Researcher: The target is a Bacillota toxin of the type II RelE/ParE family, and the binder is a nanobody, numbered sequentially along its chain.

Target: MKSKSSKDARIQYNQILFYIDLLAKNGTNLPVNITKHLEEDIWELRPGNNRVFYFYYDESQYVLLHHFRKKSQKTPNREIARAKAERDDYIRQKEAEQ

Starting nanobody: QVQLVESGGGLVQAGGSLRLSCVVSGSDLDDIGIGWYRQAPGKQRELVAAIFPDGKTAYVDSVKGRFTISKDNAKKTVYLQMNSLKPEDTADYFCNLRPEDYGGTSVWGQGTQVTVSS

Where does it sit?

Modeller: Along the target's helical stretch from K7 to N26 and the loop beyond. Hydrophobic F18, Y19 and L22 lie between charged K7 and R10 at one end and K25 and N26 at the other. All structures and outcomes here are computed, with binding changes reflecting how a structure prediction rates each interface.

Researcher: Quick check on P99D in the binder's CDR3: predicted gain, loss, or wash?

Modeller: A wash. Neither proline nor aspartate makes steady contact with the target, so the new charge has no evident partner.

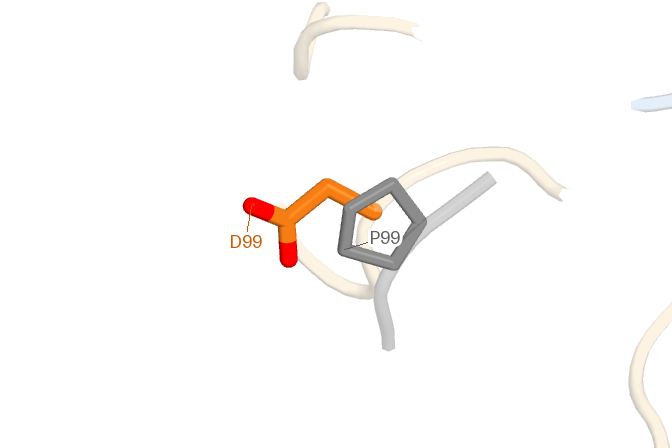
P99D, with no target residue near enough to draw; close-ups show old side chains gray, new ones orange and target residues blue. The close-ups each come from a single predicted structure, whose polar contacts are dashed; only those that persist from model to model count as bonds in the text.

Researcher: Is G33V/F52L/P53I/D54N, spanning CDR1 and CDR2, predicted to bind more strongly?

Modeller: No, far more weakly, with no reliable pose. In the starting binder, G33 grazes the target's F18, F52 and P53 cover the surface around it, and D54 hydrogen-bonds to the target's Q15. No single mutation can be blamed.

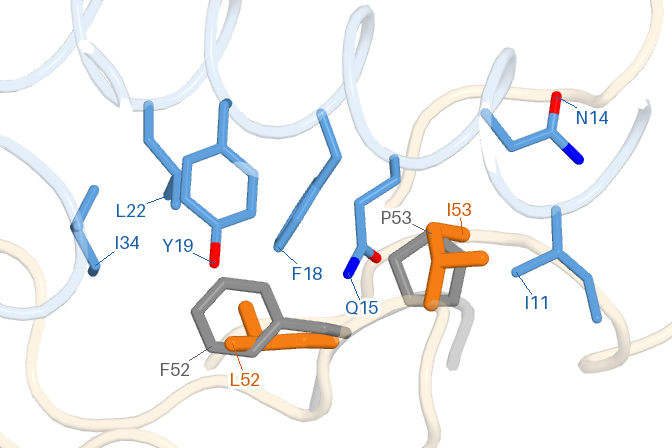
F52L and P53I laid onto the earlier pose, near target Q15, F18, Y19 and L22.

Researcher: Would one anticipate D31I, in CDR1, to bind less well than the starting design?

Modeller: No, better binding is anticipated, making it the best design so far. Aspartate forms a salt bridge with the target's K7, whereas isoleucine packs against K7, R10, I11 and N14. The binder's D30 takes over the bridge, so hydrophobic contact seems to be added without sacrificing the charge pair.

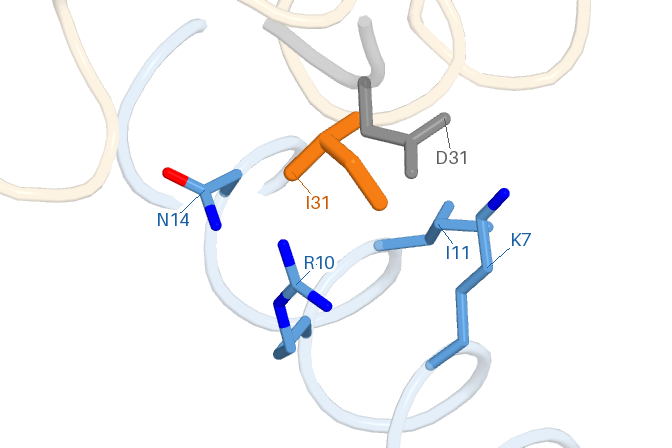
D31I with target K7, R10, I11 and N14.

Researcher: True or false: adding A50Y in CDR2 would outperform that design.

Modeller: False, it is predicted to do far worse, and no placement is trustworthy. Alanine rests against the target's F18, probably leaving too little room for a ring.

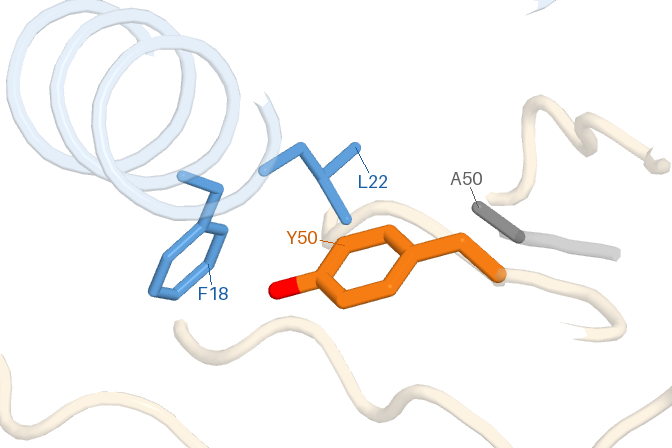
A50Y with target F18 and L22.

Researcher: Does predicted binding get worse or better with A58S, also in CDR2?

Modeller: Most likely neither. Alanine touches the target's loop at P31 and I34. Serine keeps I34 and exchanges the P31 contact for a hydrogen bond to N33, apparently an even trade.

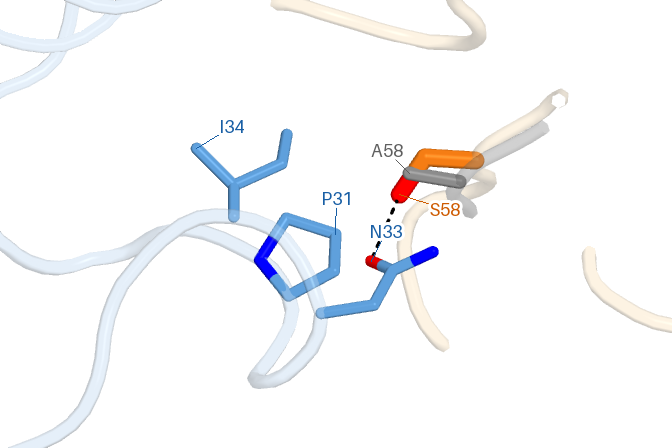
A58S with target P31, N33 and I34.

Researcher: Does D28W/F52V/Y59W/E100D, across all three CDRs, lose predicted affinity?

Modeller: Yes, a great deal. Neither tryptophan finds substantial contact, and V52 keeps the target's F18 and Y19 but loses Q15, L22 and I34. D100 preserves a salt bridge to the target's R10. The pose shifts, and the binder's D30 and I31 let go of K7, but the cause isn't isolated.

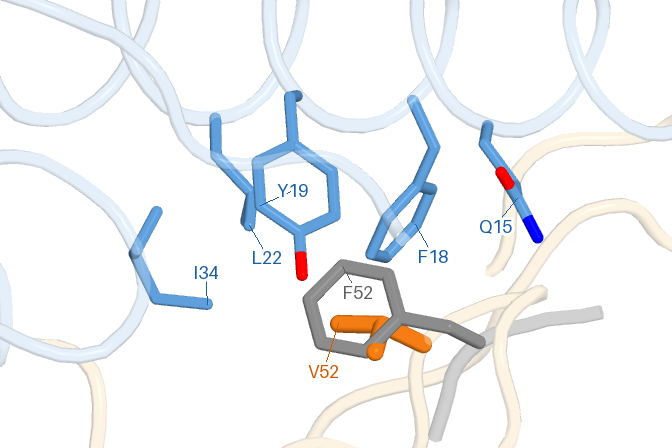
F52V with target Q15, F18, Y19, L22 and I34.

Researcher: Take F52L alone: predicted gain, loss, or wash?

Modeller: A gain, and it joins D31I in the best design so far. Leucine keeps only F18 and Y19 of phenylalanine's target contacts, while the binder's P53 regains its packing against N14 and F18. Perhaps losing the ring lets CDR2 settle differently. Evidently F52L by itself doesn't explain the earlier combination's collapse.

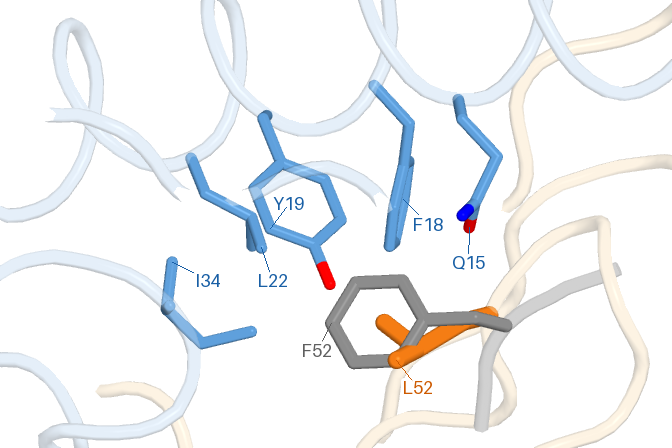
F52L with target Q15, F18, Y19, L22 and I34.

Researcher: Is R98F, in CDR3, predicted to bind more strongly?

Modeller: No, much more weakly. Arginine lies against the target's L17, while phenylalanine meets L22 in a different pose. The long, flexible, charged side chain may suit this spot in a way a rigid ring cannot.

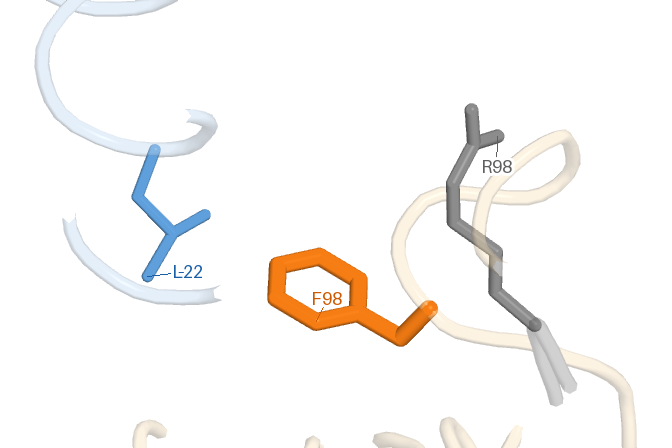
R98F with target L22, the old binder laid onto the new pose.

Researcher: Would one anticipate A50V to bind less well than the best design so far?

Modeller: Yes, weaker binding is anticipated. Valine reaches the target's L22 as well as F18, but the binder's framework loses Y37's packing against K25 and L47's backbone hydrogen bond to N26. Together with the tyrosine result, this suggests that extra bulk here disturbs the fit.

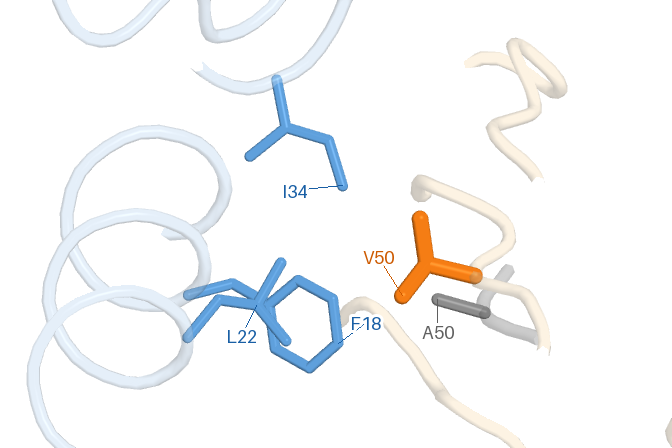
A50V with target F18, L22 and I34.

Researcher: True or false: L52A would outperform the best design so far.

Modeller: False, the two are predicted to tie. Alanine keeps the target's F18 and gives up Y19, while the binder's T57 and A58 regain contacts with the target's loop, possibly compensating. A large side chain seems unnecessary here.

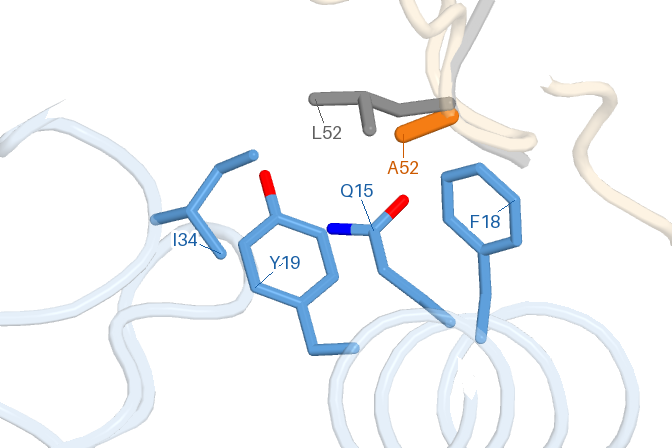
L52A with target Q15, F18, Y19 and I34.

Researcher: Does predicted binding get worse or better with D30S in CDR1?

Modeller: Most likely neither. The salt bridge to the target's K7 disappears, and serine only brushes K7 and I11. That bridge may be worth little, as is common for charge pairs exposed to water.

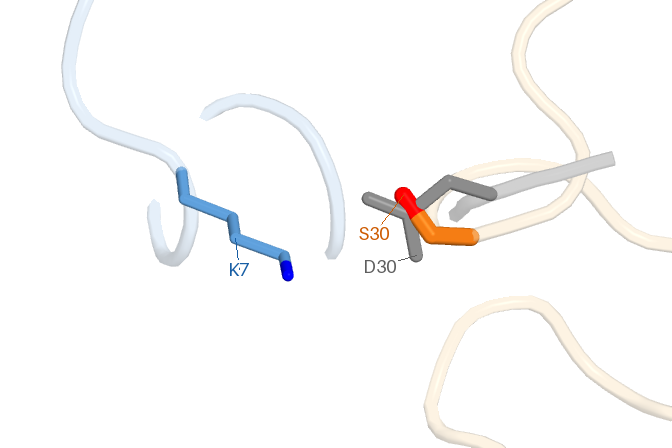
D30S with target K7.

Researcher: Does D30Q lose predicted affinity?

Modeller: No, it is preserved. Glutamine has no lasting target contact, another sign that the bridge to K7 is dispensable.

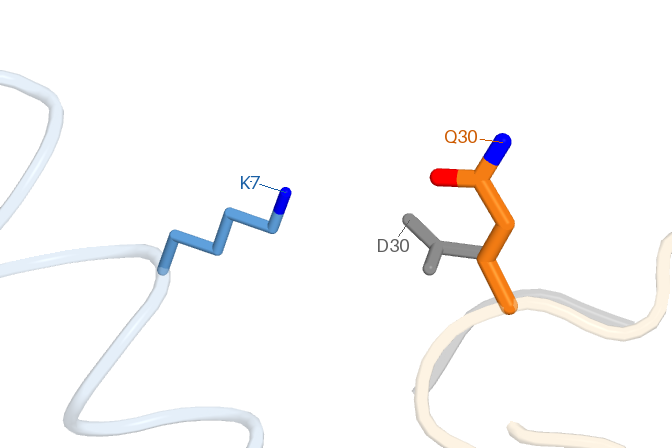
D30Q with target K7.

Researcher: What about N96F in CDR3: predicted gain, loss, or wash?

Modeller: A wash. Asparagine skims the target's D21 and K25, whereas phenylalanine packs against F18, and the binder's S106 gains a hydrogen bond to D21. The contacts don't explain why this brings no benefit.

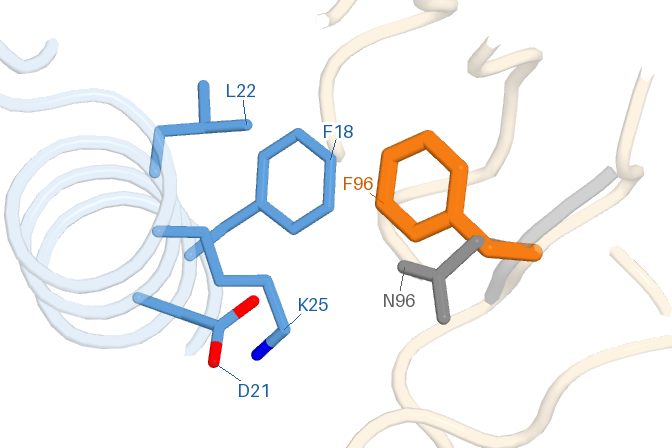
N96F with target F18, D21, L22 and K25.

Researcher: Is I31E predicted to bind more strongly?

Modeller: No, more weakly. Glutamate still touches the target's K7 and I11 and forms a salt bridge with R10, but the binder loses D30's bridge to K7 and R98's contact with L17. Isoleucine beats both acidic residues here, suggesting that hydrophobic packing around I11 matters more than matching nearby charges.

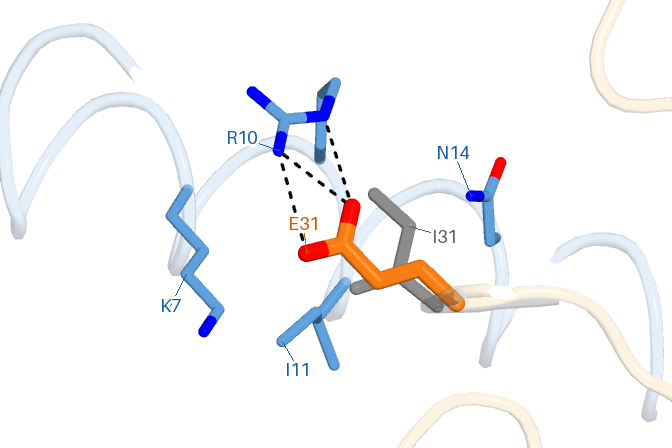
I31E with target K7, R10, I11 and N14.

Researcher: Would one anticipate E100D alone to bind less well?

Modeller: No, comparable binding is anticipated. The shorter acid in CDR3 keeps the salt bridge to the target's R10 and adds a hydrogen bond to N14, so either length seems to serve.

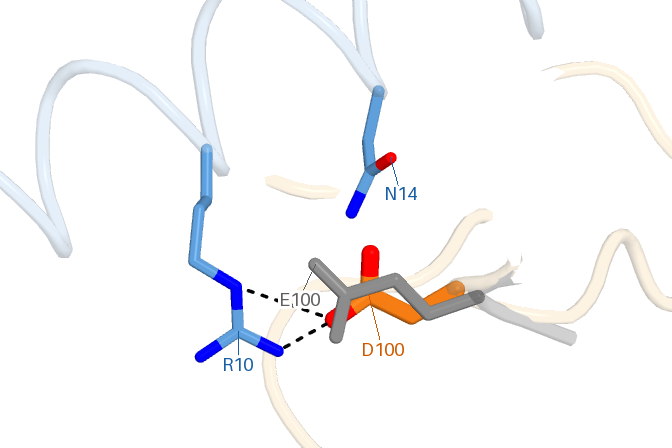
E100D with target R10 and N14.

Researcher: True or false: D30S/G35S/L52A/A58S would outperform the best design so far.

Modeller: True, it is predicted to, and it takes the lead. S30 hydrogen-bonds to the target's K7 in place of the salt bridge, and A52 keeps F18 and Y19. S35 in CDR1 grazes F18 and L22, where glycine had no steady contact. S58 keeps I34, adds P31 and hydrogen-bonds to N33, though some framework contacts with K25 and N26 go. D30S, L52A and A58S each tie when made singly, and G35S never appears alone, so the gain could come from G35S or from the combination.

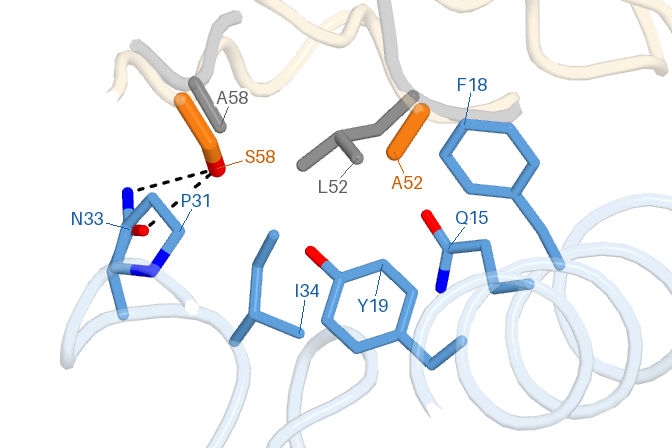
L52A and A58S with target F18, Y19, P31, N33 and I34.

Researcher: Which design is best overall?

Modeller: That one, D30S/D31I/G35S/F52A/A58S relative to the start. It is predicted to bind far better than the original, with a confidently modelled interface.

Final nanobody: QVQLVESGGGLVQAGGSLRLSCVVSGSDLSIIGISWYRQAPGKQRELVAAIAPDGKTSYVDSVKGRFTISKDNAKKTVYLQMNSLKPEDTADYFCNLRPEDYGGTSVWGQGTQVTVSS

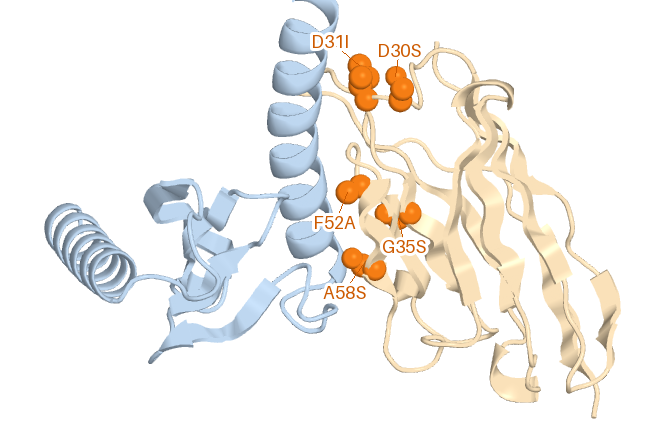
The final complex, target pale blue and binder pale orange, with side chains that differ from the start as orange spheres.

Researcher: What does this target want from a binder?

Modeller: The predictions favor compact CDR2 side chains over the target's F18 and Y19: alanine at binder position 50, alanine or leucine at 52, and P53 alongside. They favor hydrophobic isoleucine at 31 against the target's K7 and I11, and arginine at 98, which finally forms a salt bridge with the target's D21. Either acid at 100 pairs with the target's R10.

The best design also has serines at binder positions 30, 35 and 58, none shown to help alone. Its T57 and S58 hydrogen-bond to the target's N33, while Y37, L47, S106 and W108 cover the end bearing L22, K25 and N26.

The predictions argue against extra bulk at 50, an acid at 31 and phenylalanine at 98, and a new salt bridge or added contact is no assurance of improvement.